Our target is bacterial thioredoxin.

Target sequence: MVIKITSVEQFDELINKNKVLVDFYADWCPPCRMIAPILEDVAKEVNNGVVIAKVDVDAHGSIAGRYNIFSIPTMILFEKGKEVRKQVGILPKDRLIAFIG

Starting design, an antibody Fv (H: heavy chain, L: light chain, each numbered sequentially from its first residue): VH: DVQLQESGPSLVKPSQTLSLTCSVTGDSITNDNWSWIRKFPGNRLEYMGFVTPRGVVFYNPSLKSRISITRDTSKNQYYLDLNSVTTEDTATYYCANTDNGYWGQGTLVTVSA VL: DIVLTQSPATLSVTPGNSVSLSCRASQSILNFLHWYQQKSHESPRLLIKYASELVSGIPSRFSGSGSGTDFTLSINSVETEDFGMYFCQQTYTAMSTFGGGTKLEIK

This is the structural model for those sequences.
């Protein structure tokens, strides 16, 4: 299940308590829409140790700014509240599972 | 009919700020993304940045320390400020909605002492 | 960054002949590739969206093909009004990039 972030507080709590893959997207971004089904498929296959979330950059520009999101789609893997890896662009499912590690 | 028109000075001195206005008619700037793009004297195009429907801005990393894009939704205008210009910033500047193929006519800005 | 490499830099053609212009991406961009024409003293004009979708009002002698990394703009029976610069643009990422252009000129 992919969690849609609705507040900065929710985002901060989530990344501090979990290993989280975050998809930075917007509704006006056609390539971002192509990632959505891939993320749902990956969410079914990863174990309980990983949370998958998404952040609408148009709604949460402050979060996007904090992590220097210059373009979308962008995915960031967080561990222990810190950015571990960042990928700009779409990854196919197998590459996304490997990205999570 | 969507139209975009750039306005601003055609000559800027080095170290000053280049400031341009894009006036948009025929659509609200809150309905789409709106961009600044420049073309250098060698025909190289550079995507400088854009502002989103909700006013979030994205900048080309090569320009991030010098560029600011802002907007005024009541005037249906958006703006480019480029700080600390050099002669290498001499270019034709376009405002654009590239998703729909809408471009202003372009304005040549020369940076010269 | 996604680099778009256009070739050739200059293409000379006699009106009535057909040409193909190449745009190659440094990584797969699926079909998020668009083609523009820019004539002297004019703004860029969008010709083709999403690799192959002809924009309304553009003459049918223009067509686009390709996906992934290799893209082609074709002009069947070039007319004198077609001379000018041609650029490709990727929107695979929202911060897009442009190719270096191909100048189409009379032979």
């Amino acid at each position: 299940m992919v969690i849609k972030i609705t507040s900065v507080e929710q985002f901060d709590e989530l990344i501090n308590k979990n290993k989280v893959l975050v998809d930075f997207y917007a509704d006006w971004c056609p390539p971002c829409r192509m990632i959505a089904p891939i993320l749902e498929d990956v969410a079914k296959e990863v174990n309980n140790g990983v949370v998958i979330a998404k952040v609408d950059v148009d709604a949460h520009g402050s979060i996007a700014g904090r992590y220097n999101i210059f373009s979308i789609p962008t995915m960031i893997l967080f561990e222990k509240g810190k950015e571990v890896r960042k990928q700009v662009g779409i990854l196919p499912k197998d590459r996304l599972i490997a990205f999570i590690g | 009919d969507v139209q975009l028109q750039e306005s601003g000075p055609s000559l800027v001195k080095p170290s000053q700020t280049l400031s341009l206005t894009c006036s948009v008619t025929g659509d609200s700037i809150t309905n789409d993304n709106w961009s600044w793009i420049r073309k250098f004297p060698g025909n190289r195009l550079e995507y400088m940045g854009f502002v989103t429907p909700r006013g979030v801005v994205f900048y080309n990393p090569s320009l991030k320390s010098r560029i600011s894009i802002t907007r005024d939704t009541s005037k249906n205008q958006y703006y480019l400020d480029l700080n600390s210009v050099t002669t290498e910033d001499t270019a034709t500047y376009y405002c654009a909605n590239t998703d729909n193929g809408y471009w202003g006519q372009g304005t040549l800005v020369t940076v010269s002492a | 960054d996604i680099v778009l490499t256009q070739s050739p830099a200059t293409l000379s053609v006699t009106p009535g002949n057909s040409v193909s212009l190449s745009c190659r991406a440094s990584q797969s961009i699926l079909n998020f590739l668009h083609w523009y024409q820019q004539k002297s003293h004019e703004s860029p004009r969008l010709l083709i969206k999403y690799a192959s979708e002809l924009v309304s009002g553009i003459p049918s002698r223009f067509s686009g093909s390709g996906s992934g990394t290799d893209f082609t703009l074709s002009i069947n029976s070039v007319e004198t009004e077609d001379f000018g610069m041609y650029f490709c643009q990727q929107t695979y990422t929202a911060m897009s990039t442009f190719g270096g252009g191909t100048k189409l000129e009379i032979k």

Everything that follows about structure or binding is a model's prediction, and none of it has been measured at the bench.

## Mutant 1: H:T52S, H:R54Y, L:F32Y

The first mutant carries three mutations, H:T52S and H:R54Y in CDR-H2 and L:F32Y in CDR-L1, and its computed binding goes down sharply against the reference, which here is the starting design. In that reference, H:T52 packs against target W28 and hydrogen-bonds to target D58. H:R54 also sits on D58, and L:F32 fills a greasy patch made by target P30, P31 and M34. In the mutant, the model cannot place any of the three new side chains reliably. One plausible factor is the loss of arginine's positive charge beside the acidic D58, but the three mutations are not separated. The reference stays.

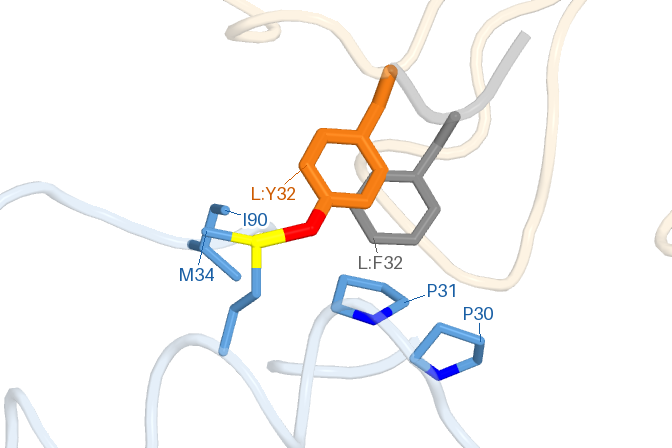
Close-up of L:F32Y near target P30, P31, M34 and I90, with the old side chain in gray, the new one in orange and the target's residues in blue. These views use one predicted model apiece and draw its polar contacts as dashes; only those that persist from model to model count as bonds in the text.

## Mutant 2: H:V56K, L:F32A, L:Y92L

Next come H:V56K in CDR-H2, L:F32A in CDR-L1 and L:Y92L in CDR-L3, all in one mutant. It is a much poorer predicted binder than the starting design, which remains the reference. Before the change, H:V56 touches target D58 and G61, L:F32 covers target P30, P31 and M34, and L:Y92 packs on target I90 while its side chain hydrogen-bonds to that residue's backbone. Afterwards, none of the three positions has a trustworthy placement. Alanine is far smaller than phenylalanine, so lost hydrophobic cover over the prolines may contribute, though the blame cannot be assigned to one mutation.

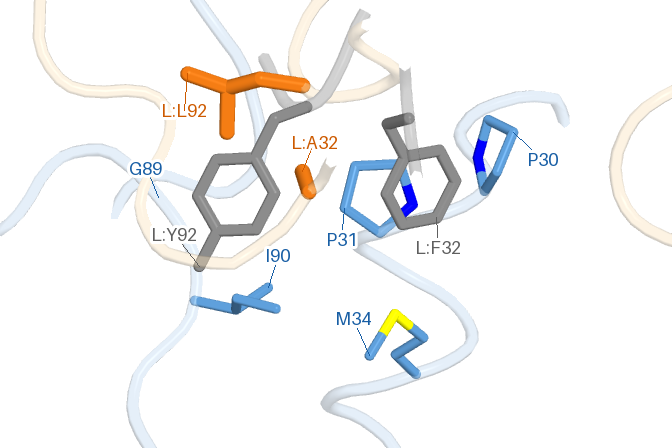
Close-up of L:Y92L and L:F32A near target P30, P31, M34, G89 and I90.

## Mutant 3: H:V56W

Here is a single mutation, H:V56W in CDR-H2, on the starting design. It ranks worse in the prediction, so the reference does not change. The original valine packs on target D58 and G61. The tryptophan keeps G61 but loses D58. The likely reading is that the larger side chain does not fit well in this setting, and because the mutation stands alone, the drop belongs to it, at least on this background.

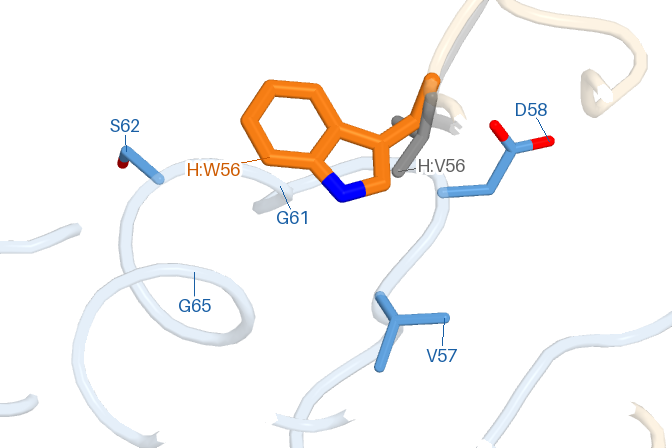
Close-up of H:V56W near target V57, D58, G61, S62 and G65.

## Mutant 4: L:L30P

We move to the light chain with L:L30P in CDR-L1, again alone and again on the starting design. Computed binding goes down, and the mutation is not kept. L:L30 packs on target M34, whereas the proline hardly reaches it. L:Y92 picks up a contact with target P31, which evidently does not make up the difference. Proline is smaller than leucine, so weaker hydrophobic cover on M34 is a reasonable inference.

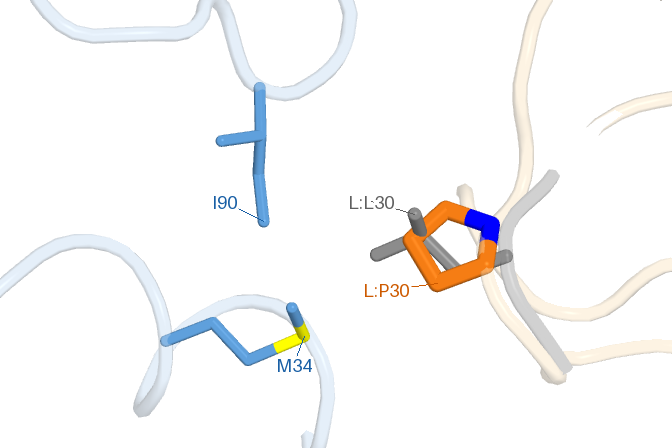
Close-up of L:L30P near target M34 and I90.

## Mutant 5: L:L30Y, L:Y92L

This mutant pairs L:L30Y in CDR-L1 with L:Y92L in CDR-L3. It is a better predicted binder than the starting design and becomes the new reference. Tyrosine at L:30 packs on target M34, as leucine did, and also reaches target I90. Leucine at L:92 still packs on I90 but gives up the side-chain hydrogen bond to the I90 backbone. The added hydrophobic contact from the larger L:30 side chain may outweigh that lost bond. The two mutations arrive together, so neither can claim the gain.

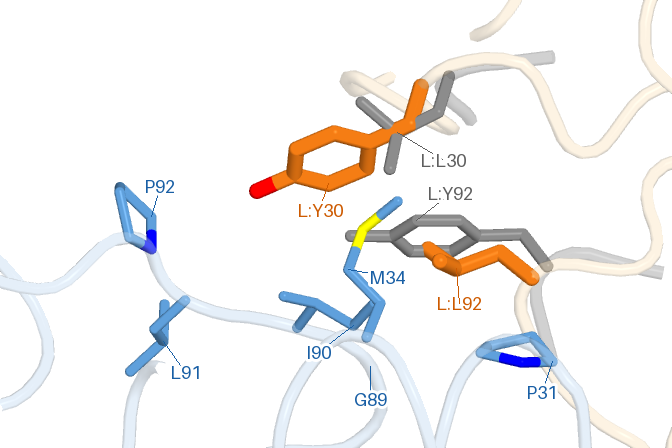
Close-up of L:Y92L and L:L30Y near target P31, M34, G89, I90, L91 and P92.

## Mutant 6: L:A94S

On the updated reference we test L:A94S, a small mutation in CDR-L3. Computed binding goes up, and the serine is carried forward. The alanine already packs on target W28 and makes backbone hydrogen bonds to target S71 and I72. The serine keeps all of that, packs on I72 as well, and uses its side chain to form another hydrogen bond to the I72 backbone. Neighboring L:M95 also gains contact with target F70. A small polar group that adds a bond without disturbing the existing ones is the probable explanation.

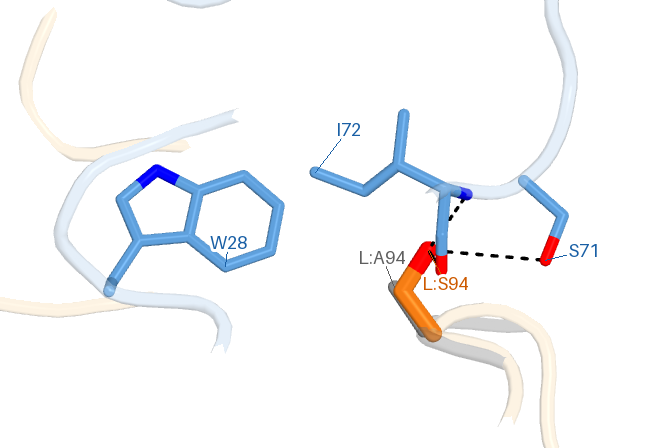
Close-up of L:A94S near target W28, S71 and I72.

## Mutant 7: H:N33W, L:T93R

Now H:N33W in CDR-H1 is combined with L:T93R in CDR-L3. The mutant ranks worse in the prediction, and the reference holds. At H:33, both asparagine and tryptophan pack on target W28. At L:93, arginine keeps the threonine's contact with target V88 and adds a side-chain hydrogen bond to the V88 backbone. Meanwhile, L:S94 loses its contact with W28. That loss may matter, but on paper the contacts look nearly balanced and do not fully explain the drop.

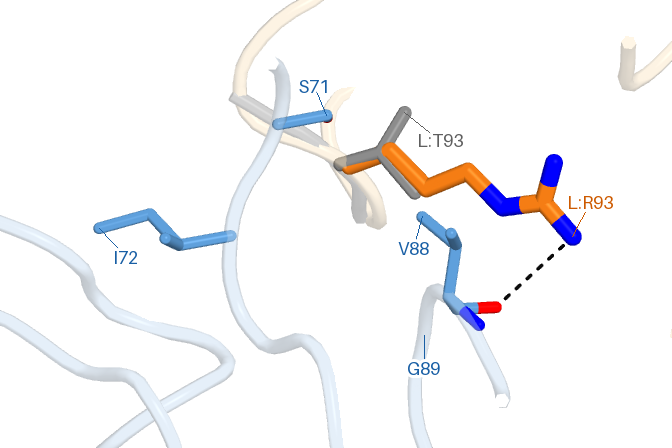
Close-up of L:T93R near target S71, I72, V88 and G89.

## Mutant 8: H:F58E, H:D99L, L:Y30L

Three mutations again: H:F58E in CDR-H2, H:D99L in CDR-H3 and L:Y30L in CDR-L1. Computed binding falls a long way, and none of them is retained. In the reference, H:F58 packs on target V57, I69 and F70, L:Y30 covers target M34 and I90, and H:D99 has no steady contact. The mutant is modelled in a different pose, where H:E58 forms a salt bridge with target K4, H:L99 packs on target E9, and L:L30 only grazes target L14 and N18. Putting a charge where an aromatic ring sat among hydrophobic residues could well disfavor the original pose, though three mutations changed at once.

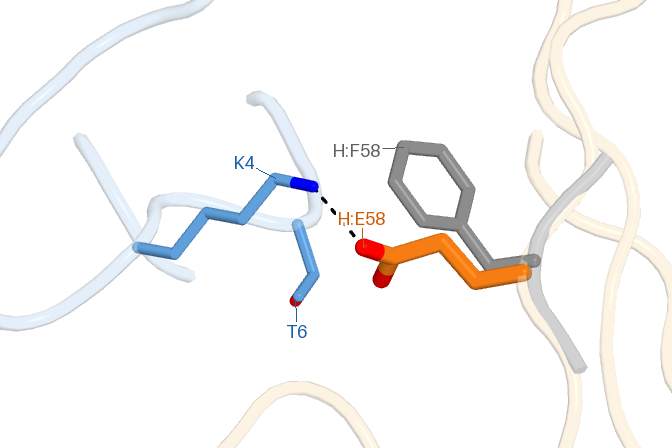
Close-up of H:F58E near target K4 and T6, with the old binder laid onto the new pose.

## Mutant 9: H:N33I, H:T52M, H:P53Y

This one changes the heavy-chain surface over target W28, with H:N33I in CDR-H1 and H:T52M and H:P53Y in CDR-H2. It is a far poorer predicted binder, and the reference stands. All three new side chains still pack on W28, and H:M52 also touches target V57 and D58. H:F58 even gains target S71 and I72. What disappears is polar: H:T52's hydrogen bond to D58 and the backbone one from H:R54. H:V56 also leaves D58. Methionine cannot replace threonine's hydroxyl, so lost polar bonding at D58 is a fair suspicion.

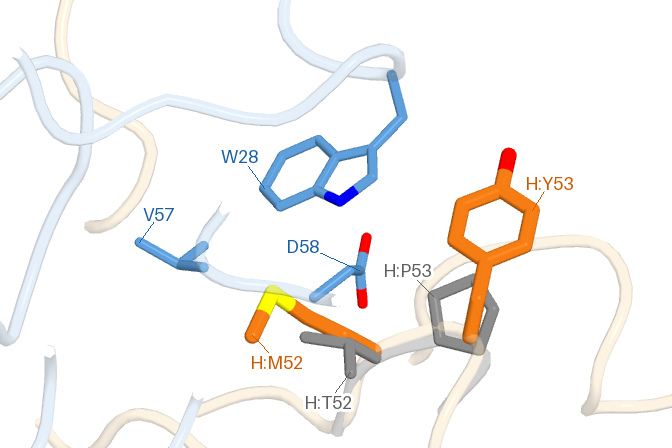
Close-up of H:T52M and H:P53Y near target W28, V57 and D58.

## Mutant 10: H:P53S, L:Y30L

H:P53S in CDR-H2 is paired with L:Y30L in CDR-L1. Predicted binding is about level with the reference, which we keep. The serine loses proline's contact with target W28, and the leucine holds target M34 but lets go of target I90. H:R54 also drops its backbone hydrogen bond to target D58, while H:T52 now packs on D58. These losses look costlier than the result suggests, and the contacts do not tell us why.

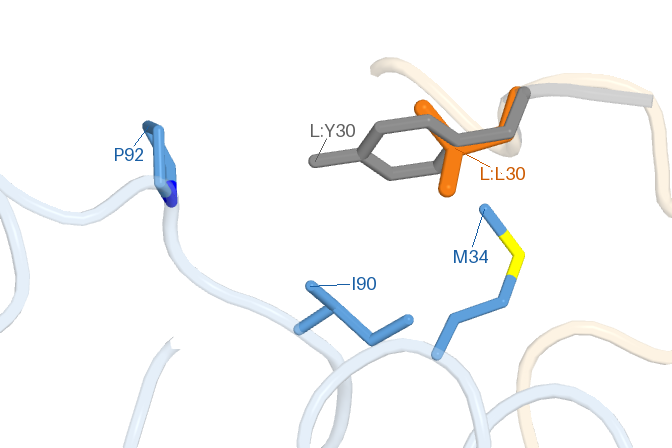
Close-up of L:Y30L near target M34, I90 and P92.

## Mutant 11: H:N33P, H:V56W, L:E53Q

H:V56W returns, this time with H:N33P in CDR-H1 and L:E53Q in CDR-L2. The mutant is a better predicted binder and becomes the reference. H:W56 now packs on target D58, G61 and S62, and its side chain hydrogen-bonds to the D58 backbone. H:P33 keeps the contact with target W28, L:Q53 touches nothing steadily, just like the glutamate before it, and L:S94 loses W28. The tryptophan's wider contact is the likeliest source of the gain. Still, it ranked worse alone on the starting design, so its value seems to depend on its surroundings.

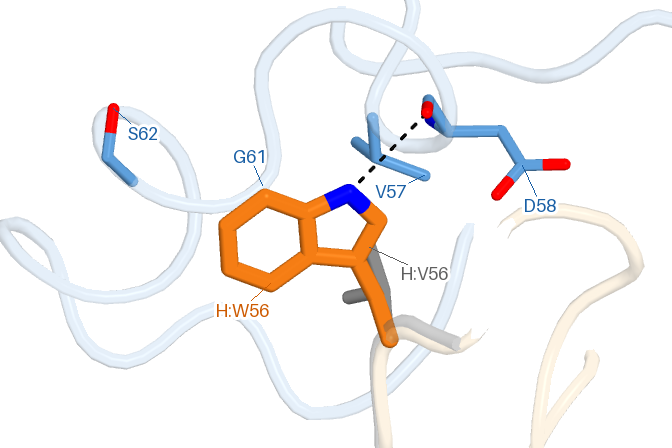
Close-up of H:V56W near target V57, D58, G61 and S62.

## Mutant 12: H:R54Y, L:Y30R, L:S94G

Against this updated reference we try H:R54Y in CDR-H2, L:Y30R in CDR-L1 and L:S94G in CDR-L3. Computed binding drops steeply, and all three are discarded. The reference has H:R54 on target D58, L:Y30 on target M34 and I90, and L:S94 bonded to target S71 and I72. The model gives no dependable placement for any of the replacements. Glycine has no side chain to supply serine's extra hydrogen bond, which may be part of the story, but the shares cannot be divided.

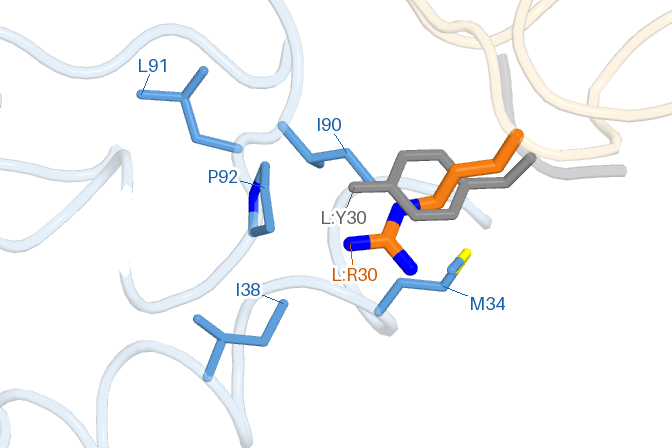
Close-up of L:Y30R near target M34, I38, I90, L91 and P92.

## Mutant 13: H:P33A, H:D99E, L:S94Y

The mutations are H:P33A in CDR-H1, H:D99E in CDR-H3 and L:S94Y in CDR-L3. Together they rank worse in the prediction, and the reference is unchanged. H:A33 still packs on target W28, and H:E99 settles on target P30, which H:D99 hardly meets. L:Y94 gains target W28 and C29 and keeps the backbone hydrogen bonds to target S71 and I72, but it loses the serine's side-chain bond to I72. That missing bond may count for more than the added surface.

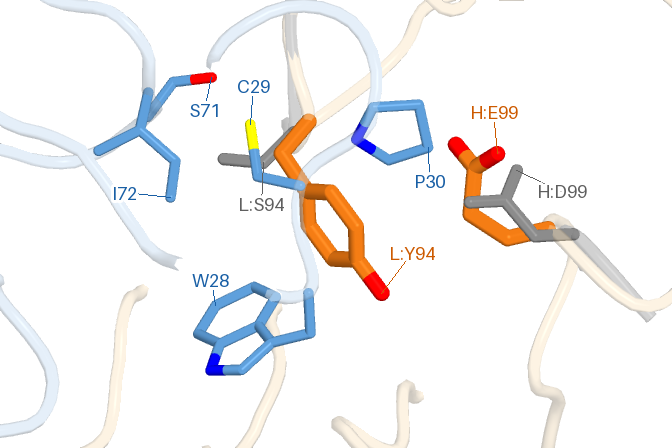
Close-up of L:S94Y and H:D99E near target W28, C29, P30, S71 and I72.

## Mutant 14: H:Y59D

A lone mutation, H:Y59D, sits at the edge of CDR-H2. Predicted binding is essentially unchanged, and the reference is kept. Both the tyrosine and the aspartate come only marginally near target F70. With so little contact to lose, even a swap from an aromatic ring to a negative charge has little apparent effect.

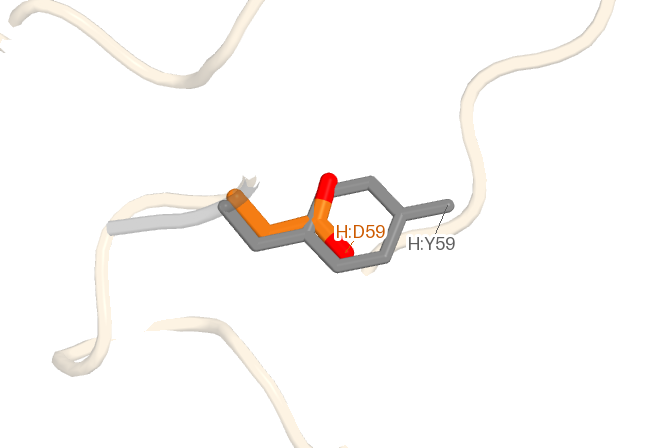
Close-up of H:Y59D, where no target residue is close enough to be drawn.

## Mutant 15: L:T91M, L:S94L, L:M95Q

Three CDR-L3 mutations come together: L:T91M, L:S94L and L:M95Q. The mutant is a poorer predicted binder, so the reference remains. Position L:91 stays at the margin of target P31 either way. L:L94 gains target W28 but loses the serine's side-chain bond to I72 and the backbone bond to target S71. L:Q95 exchanges methionine's packing on target F70 and S71 for a side-chain hydrogen bond to the F70 backbone. Leucine's inability to form the serine's side-chain bond is one likely cost.

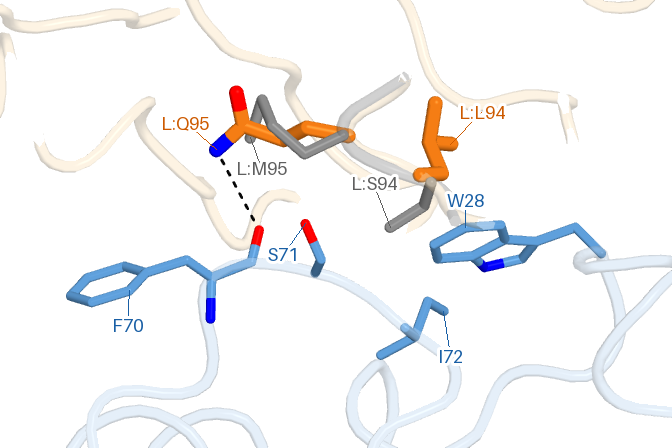
Close-up of L:S94L and L:M95Q near target W28, F70, S71 and I72.

## Mutant 16: H:P33H, L:S94I

H:P33H in CDR-H1 joins L:S94I in CDR-L3. Computed binding goes down, and neither is adopted. Histidine still packs on target W28. Isoleucine packs on W28, C29 and I72 and preserves both backbone hydrogen bonds, yet it too lacks a side chain able to bond to the I72 backbone. That again is a candidate reason, with the change at H:33 clouding the picture.

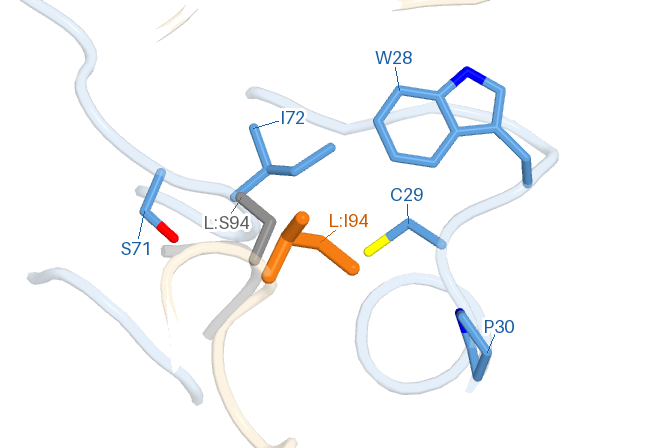
Close-up of L:S94I near target W28, C29, P30, S71 and I72.

## Mutant 17: H:P33N, H:P53T, H:T98D

Here H:P33N in CDR-H1, H:P53T in CDR-H2 and H:T98D in CDR-H3 are tested as a set. The mutant ranks worse in the prediction, and the reference survives. H:N33 still packs on target W28, but H:T53 leaves W28 and merely skims target D58. H:98 has no steady contact before or after. Elsewhere, H:R54 loses its backbone bond to D58 and H:W56 loses target S62, while L:S94 regains W28. The thinner contact around D58 probably hurts.

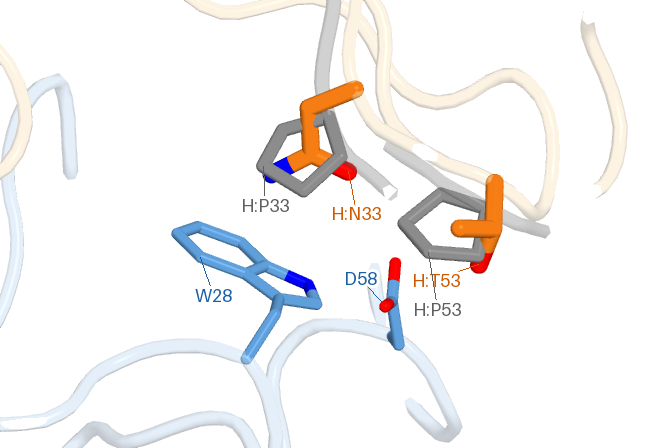
Close-up of H:P33N and H:P53T near target W28 and D58.

## The final design

The overall best is therefore the reference set by mutant 11. It carries H:N33P, H:V56W, L:L30Y, L:E53Q, L:Y92L and L:A94S, and it is a far better predicted binder than the starting design.

Final design: VH: DVQLQESGPSLVKPSQTLSLTCSVTGDSITNDPWSWIRKFPGNRLEYMGFVTPRGWVFYNPSLKSRISITRDTSKNQYYLDLNSVTTEDTATYYCANTDNGYWGQGTLVTVSA VL: DIVLTQSPATLSVTPGNSVSLSCRASQSIYNFLHWYQQKSHESPRLLIKYASQLVSGIPSRFSGSGSGTDFTLSINSVETEDFGMYFCQQTLTSMSTFGGGTKLEIK

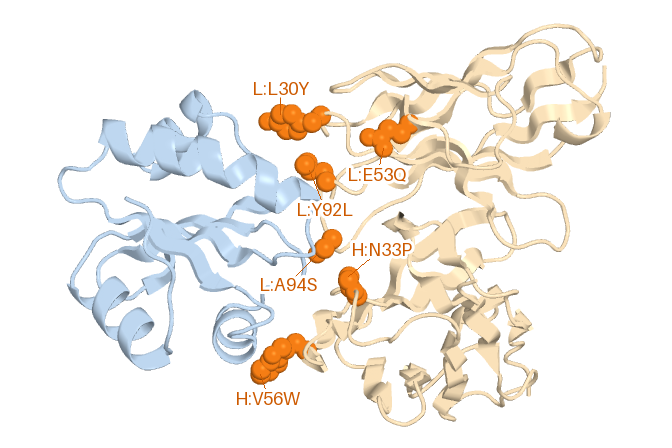
The whole final complex, with the target in pale blue, the binder in pale orange and the side chains that differ from the start as orange spheres.

## What thioredoxin wants from a binder

On the light chain, the predictions favor hydrophobic cover over target P30, P31, M34 and I90. L:F32 does this in the best design, and both replacements tried there sit in mutants that fall sharply. At L:30, a side chain that reaches M34 seems useful: proline alone ranks worse, while tyrosine belongs to a winning pair. Leucine there may do nearly as well.

The clearest lesson is at L:94. Serine, tested alone, improves computed binding, and its side-chain bond to target I72 fits that result. Glycine, tyrosine, leucine and isoleucine all appear in poorer mutants, though always with company.

On the heavy chain, target D58 appears to want polar partners, supplied by H:T52 and H:R54, and every mutant that changes either one falls sharply. At H:56, tryptophan is favored only in the later background. H:F58 suits the hydrophobic patch of target V57, I69 and F70, and a charge there is a poor bet.

Contact with target W28 is not enough by itself: every residue tried at H:33 keeps it, with very different outcomes. Proline is in the best design, but its own share is unproven. What to avoid, then, is trading a well-placed polar bond for bulk, or changing several contact positions at once and expecting to learn which one mattered.